User: The target is an N-acetyltransferase domain-containing protein: MCFVPYYKVNHCEEAFAWYQDVNLVYLVDGVKLPYSQATLEAMYSYLDRHGELFWIEVKEKGEWFPIGDITLSQDNLPIVIGNSAYQHRGLGKKILSALIELARVKGWKELRVKEIYTYNHASRRCFKSLGFVENGATEKGRSFILELV

The starting nanobody, numbered sequentially along the chain, is: QVQLQESGGGLVQPGGSLRLSCAASGRTFEYYAMGWFRQAPGKGREFVASISADGSSTDYTDSVKGRFTISRDNAKNTMYLQMNNLKPEDTATYYCARGLFIRGGRSEDEYDHWGQGTQVTVSS

Here is the predicted structure of the unmutated complex.
Amino acid sequence: MCFVPYYKVNHCEEAFAWYQDVNLVYLVDGVKLPYSQATLEAMYSYLDRHGELFWIEVKEKGEWFPIGDITLSQDNLPIVIGNSAYQHRGLGKKILSALIELARVKGWKELRVKEIYTYNHASRRCFKSLGFVENGATEKGRSFILELV
Amino acid sequence: QVQLQESGGGLVQPGGSLRLSCAASGRTFEYYAMGWFRQAPGKGREFVASISADGSSTDYTDSVKGRFTISRDNAKNTMYLQMNNLKPEDTATYYCARGLFIRGGRSEDEYDHWGQGTQVTVSS
Repeated sequence: MCFVPYYKVNHCEEAFAWYQDVNLVYLVDGVKLPYSQATLEAMYSYLDRHGELFWIEVKEKGEWFPIGDITLSQDNLPIVIGNSAYQHRGLGKKILSALIELARVKGWKELRVKEIYTYNHASRRCFKSLGFVENGATEKGRSFILELV
Repeated sequence: QVQLQESGGGLVQPGGSLRLSCAASGRTFEYYAMGWFRQAPGKGREFVASISADGSSTDYTDSVKGRFTISRDNAKNTMYLQMNNLKPEDTATYYCARGLFIRGGRSEDEYDHWGQGTQVTVSS
């Protein structure tokens, strides 16, 4: 598994398929609608402007392929495992651990998450398991913070 | 190219009500979140309310919670803002905006199309 810098023209077909899953979109955006192609492109353009956007790639049988996306920024940490074959395998915790270490190498003093929805129990447990603590109420959930030493 | 036109502004006494409308041209209105922002004289433009593409999720700035209600009618390509119990501090030009995404956001850079604005004045 590795983090590959986002490049606008690659992996868009795989990523589009991930965001056709309305259950995935509900966990990410709180709305049960599939993304249009325009929405997908706008989301990645926005994330690329406001943080360091990466593909999550895995290697199977000699070939690398994308399974999700992540964004590293000081004010939010979006993590999406879009390929269903790789969901619920503990990869979220491994991915988040790697992002925490990258932030430490960059000399960052904290990481923040703007909102995790109250019904997204898996995400809440994952972040808490790595030391994130609730930092306040939000409109539909809680914000979280991790102090880095 | 989408165009947005606000209407329903006006002069009202404190405690009064107004209903703003935002008509959107074009197809695919139901694919995008929508928002209301406002700008008082001499101040920056601030977030008021947002609504998701399907209308299922809403968000409000604290100063308007319980007084303002955002809604949309996707069949008519129209978004609304019902403003009750209006106060002098609500005086501003109100802008509707079309979001980039299916969920609304609080930052102006999450919106790519803006209306011309409609004036709301609350004065005794």

Model: Every structure and binding outcome here is predicted rather than measured.

User: What does Y31→T in the binder's CDR1 do?

Model: The modelled interaction gets stronger, making this candidate the reference. Tyrosine only grazes the target's S36 and T39, and threonine just brushes T39. A smaller side chain may fit more easily, though no new contact explains the gain.

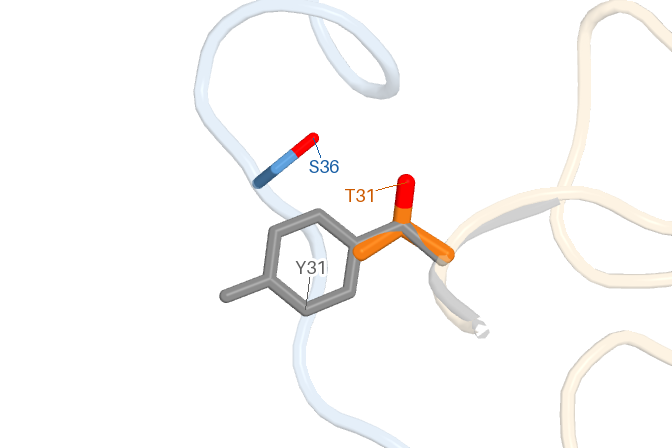
Y31→T near the target's S36, with the old side chain gray, the new one orange and target residues blue. These views use one predicted model apiece and draw its polar contacts as dashes; only those that persist from model to model count as bonds in the text.

User: What about Y32→F in CDR1, with L100→V and G105→S in CDR3?

Model: This candidate is predicted to bind more tightly, and all three replacements carry forward. Y32 hardly reaches the target's A38, whereas F32 rests against A38, T39 and A42. V100 keeps leucine's contact with the target's A42 and adds Y46, while position 105 makes no lasting contact either way. The binder's T31 and I102 also gain contacts, though its D109 loses a hydrogen bond to the target's H50. Better nonpolar packing may help, but this candidate cannot apportion the credit.

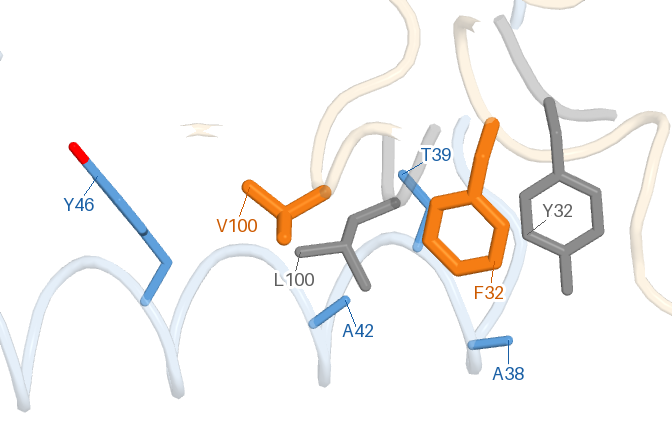
L100→V and Y32→F beside the target's A38, T39, A42 and Y46.

User: And F101→W in CDR3?

Model: The calculation strongly disfavors it, so F101 stays. Both rings lie against the target's M43 and Y46, but the binder's D109 loses a hydrogen bond to Y46. The contacts hardly explain so large a drop; perhaps tryptophan is too bulky.

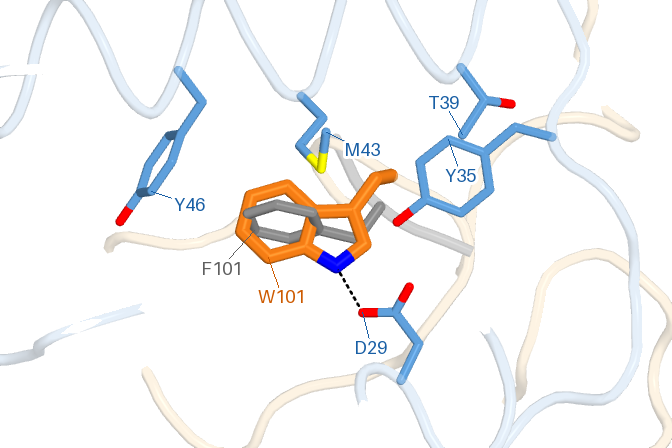
F101→W among the target's D29, Y35, T39, M43 and Y46.

User: How does D59→K in CDR2 fare alongside D109→Y and E110→F in CDR3?

Model: The modelled interaction gets far weaker, and none is kept. In the reference, D59 sits by the target's like-charged E139, D109 hydrogen-bonds to the target's Y46, and E110 touches Y46 and forms a salt bridge with the target's K114. The candidate has no reliable placement, so its contacts are unknown. Losing those polar links may matter, but no single replacement can be blamed.

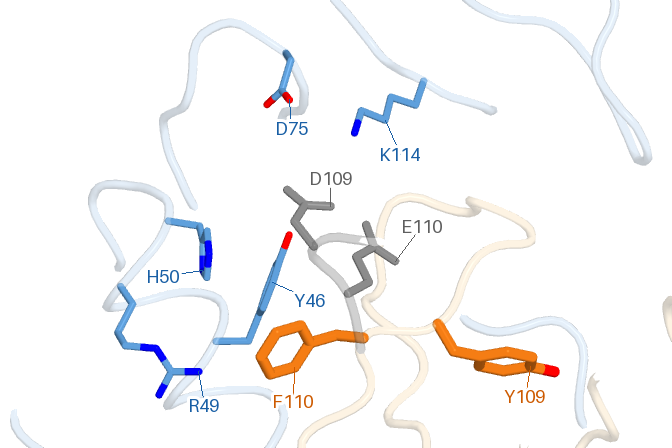
E110→F and D109→Y with the target's Y46, R49, H50, D75 and K114.

User: What happens with S107→D in CDR3?

Model: Predicted binding is about the same, and S107 remains. Its hydrogen bond to the target's K114 becomes a salt bridge, while the binder's D109 loses its bond to the target's Y46. These changes may offset each other.

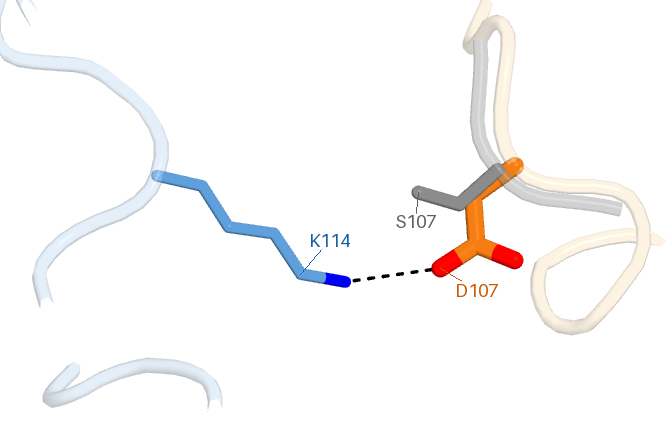
S107→D next to the target's K114.

User: And R103→N, in the same loop?

Model: The calculation rates it roughly level with the reference, which stands. Arginine forms a salt bridge with the target's D29; asparagine instead hydrogen-bonds to that residue's backbone and touches the target's V31. The binder's T31 gains hydrogen bonds as its I102 loses some packing. The salt bridge seems dispensable when other polar contacts form.

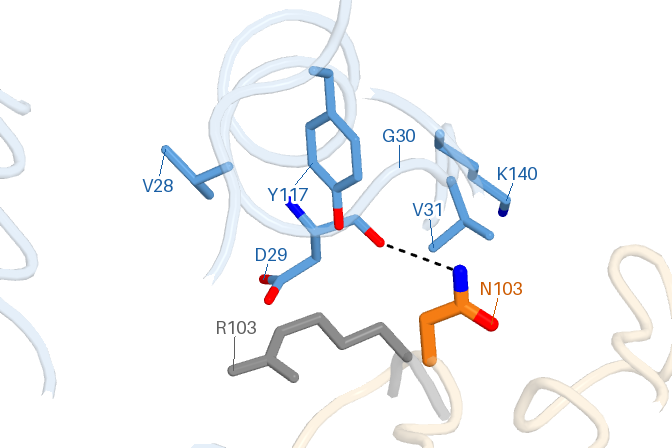
R103→N near the target's V28, D29, G30, V31, Y117 and K140.

User: What does S56→T in CDR2 do?

Model: The modelled interaction is essentially unchanged, so serine stays. Both side chains only skim the target's V31, presumably leaving the extra methyl little to do.

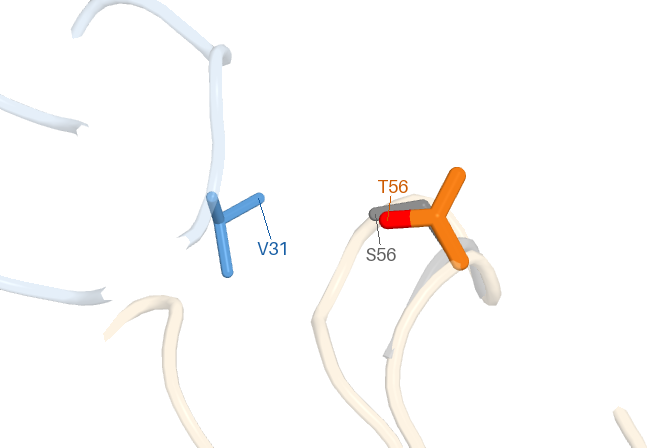
S56→T beside the target's V31.

User: How about I102→Q in CDR3?

Model: It is predicted to bind about as tightly and is not adopted. Isoleucine nestles among the target's D29, V31, L33, Y35 and T39. Glutamine keeps only L33 and Y35, but hydrogen-bonds to the L33 backbone, and the binder's T31 and V100 gain hydrogen bonds too. These may compensate for the lost packing.

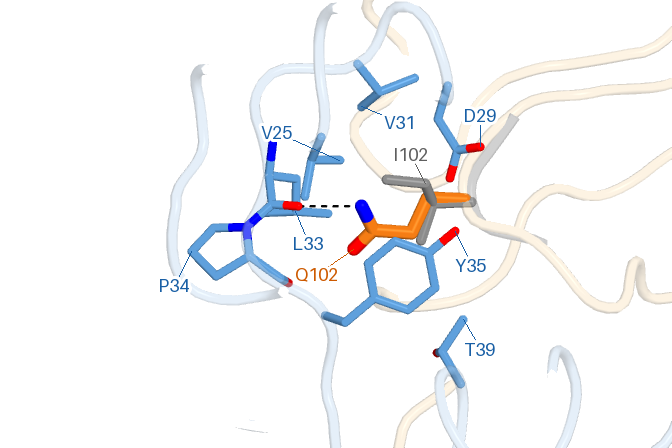
I102→Q among the target's V25, D29, V31, L33, P34, Y35 and T39.

User: And S52→N in CDR2?

Model: The calculation shows no real preference, and the reference holds. Either residue leans on the target's V31. Elsewhere, the binder's T31 and V100 gain hydrogen bonds and its D109 loses one, with no evident net benefit.

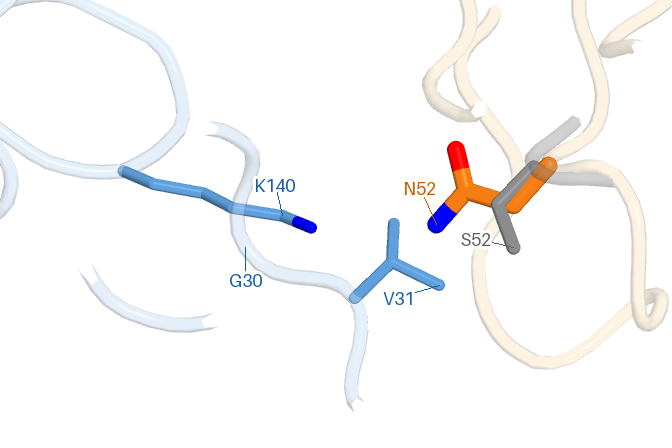
S52→N near the target's G30, V31 and K140.

User: What about V100→L in CDR3?

Model: This candidate is predicted to bind more weakly, so valine stays. Valine touches the target's A42 and Y46, but leucine now reaches only Y46, and the binder's T31 loses its packing against the target's S36. The shorter side chain seems to sit better on this helical surface. This reversal also suggests that L100→V contributes to the earlier three-replacement gain.

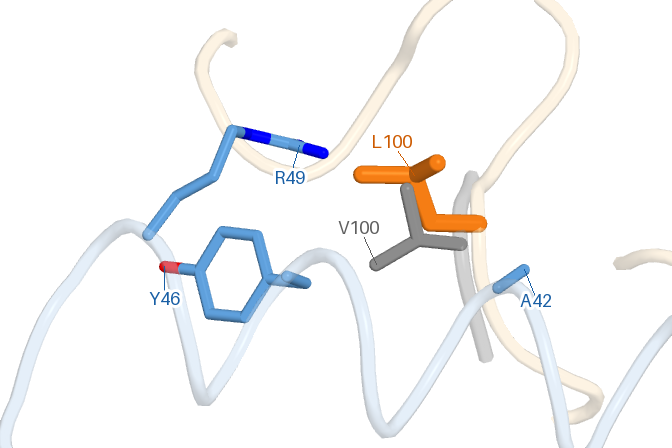
V100→L against the target's A42, Y46 and R49.

User: How does T28→E in CDR1 do with R103→V and E110→I in CDR3?

Model: The set is heavily disfavored by the calculation and is dropped. In the reference, T28 scarcely meets the target's A38, while R103 and E110 form salt bridges with the target's D29 and K114. No trustworthy binding arrangement emerges for the candidate. Swapping both charges for nonpolar side chains may be costly, but the individual effects cannot be separated.

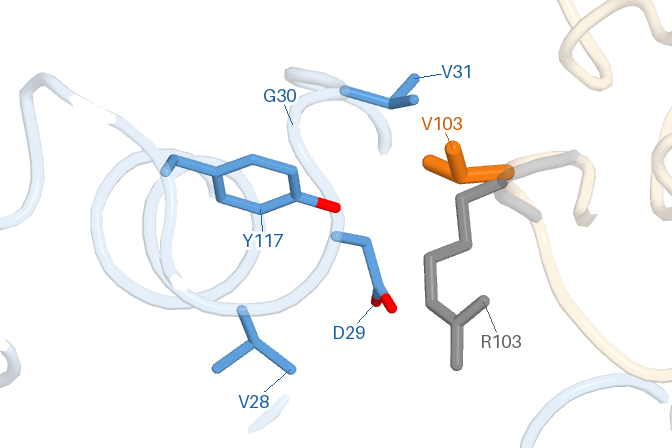
R103→V, laid onto the reference's pose, near the target's V28, D29, G30, V31 and Y117.

User: And I102→L in CDR3?

Model: The modelled interaction gets stronger, and this becomes the reference. Like isoleucine, leucine lies against the target's V31, L33 and Y35. Now the backbones of the binder's L102 and R103 both hydrogen-bond to the target's D29, and the binder's T31 bonds to the target's S36 and T39, although a few other contacts go. Moving the branch point away from the backbone may let the loop settle against D29.

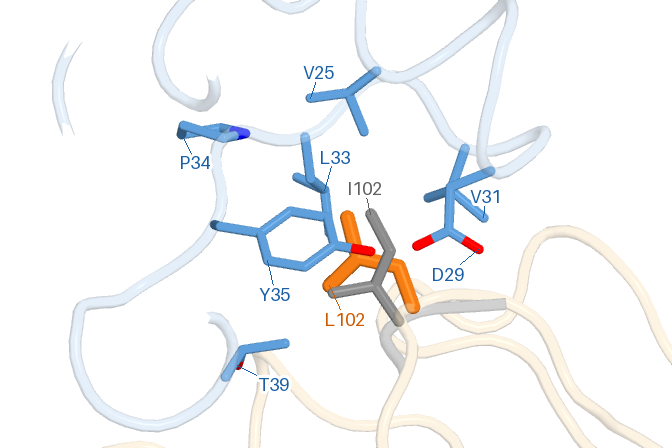
I102→L among the target's V25, D29, V31, L33, P34, Y35 and T39.

User: What does T31→D in CDR1 do?

Model: The calculation favors it, so it joins the reference. Aspartate retains threonine's hydrogen bond and packing with the target's S36 and the backbone bond to T39, giving up the other T39 bond. The binder's T28, F32 and F101 gain packing against the target's A38, A42 and D29, respectively. A short, negatively charged side chain may suit this spot near the start of a helix and help its neighbors seat.

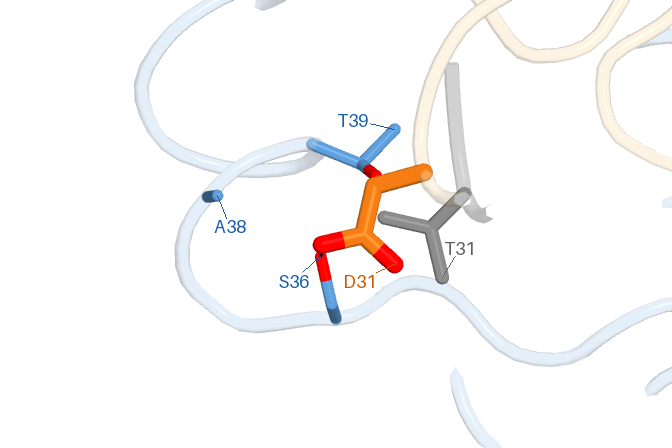
T31→D beside the target's S36, A38 and T39.

User: How about L102→K in CDR3?

Model: It is predicted to bind far more weakly, and leucine stays. Lysine still touches the target's L33, Y35 and T39 and hydrogen-bonds to the P34 backbone, but it loses leucine's contacts with D29 and V31. Both CDR3 backbone bonds to D29 disappear. Since neutral glutamine is tolerated here, lysine's charge or length is a likelier problem than polarity alone.

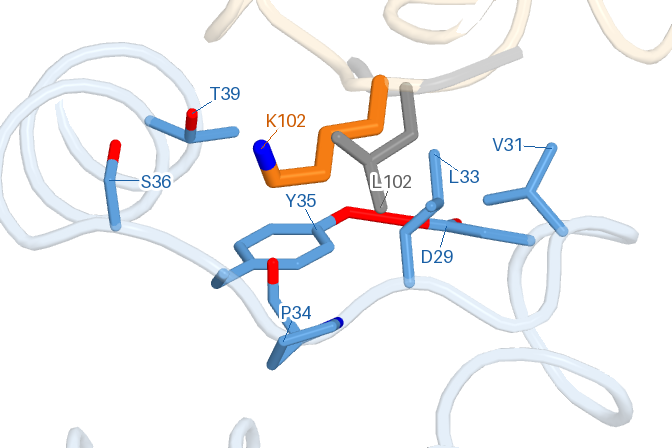
L102→K among the target's D29, V31, L33, P34, Y35, S36 and T39.

User: And S56→G in CDR2?

Model: The modelled interaction stays about the same, and serine is retained. Neither residue keeps in contact with the target, which probably explains the indifference.

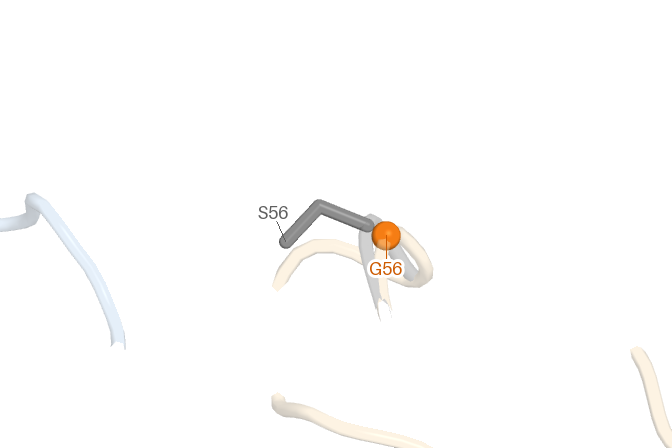
S56→G, with no target residue close enough to be drawn.

User: Which design comes out best, and what does this target want?

Model: The best carries Y31→D, Y32→F, L100→V, I102→L and G105→S. It is predicted to bind far more tightly than the start, with a confidently modelled interface.

Its sequence is: QVQLQESGGGLVQPGGSLRLSCAASGRTFEDFAMGWFRQAPGKGREFVASISADGSSTDYTDSVKGRFTISRDNAKNTMYLQMNNLKPEDTATYYCARGVFLRGSRSEDEYDHWGQGTQVTVSS

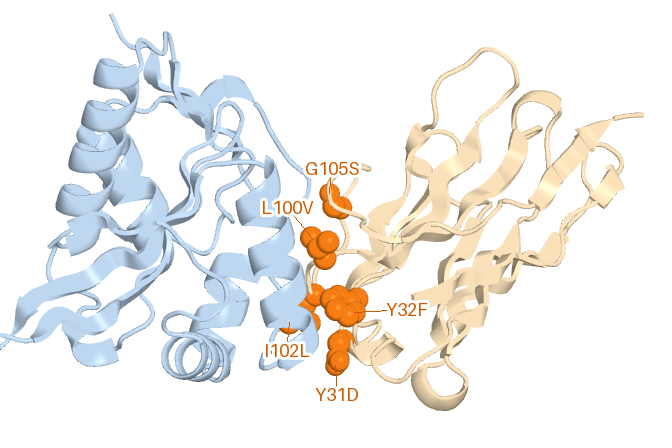
The final complex, with the target pale blue, the binder pale orange and side chains differing from the start as orange spheres.

The predictions favor an interface carried by CDR1 and CDR3. At binder position 31 they prefer a short polar side chain, especially aspartate, by the target's S36 and T39. Nonpolar F32, V100 and F101 cover the target's helical surface from A38 to Y46, though F32 is never tested alone. Leucine suits position 102, among the target's V31, L33 and Y35, with the loop backbone bonded to D29.

The binder's R103 and E110 pair with the target's D29 and K114. Asparagine can stand in at 103, while E110 looks worth keeping, although its loss is only seen alongside other replacements. The changes tried at binder positions 52, 56 and 107 make little difference. The predictions argue against tyrosine at 31, leucine at 100, tryptophan at 101, lysine at 102, and trading several charged contacts for hydrophobic side chains at once.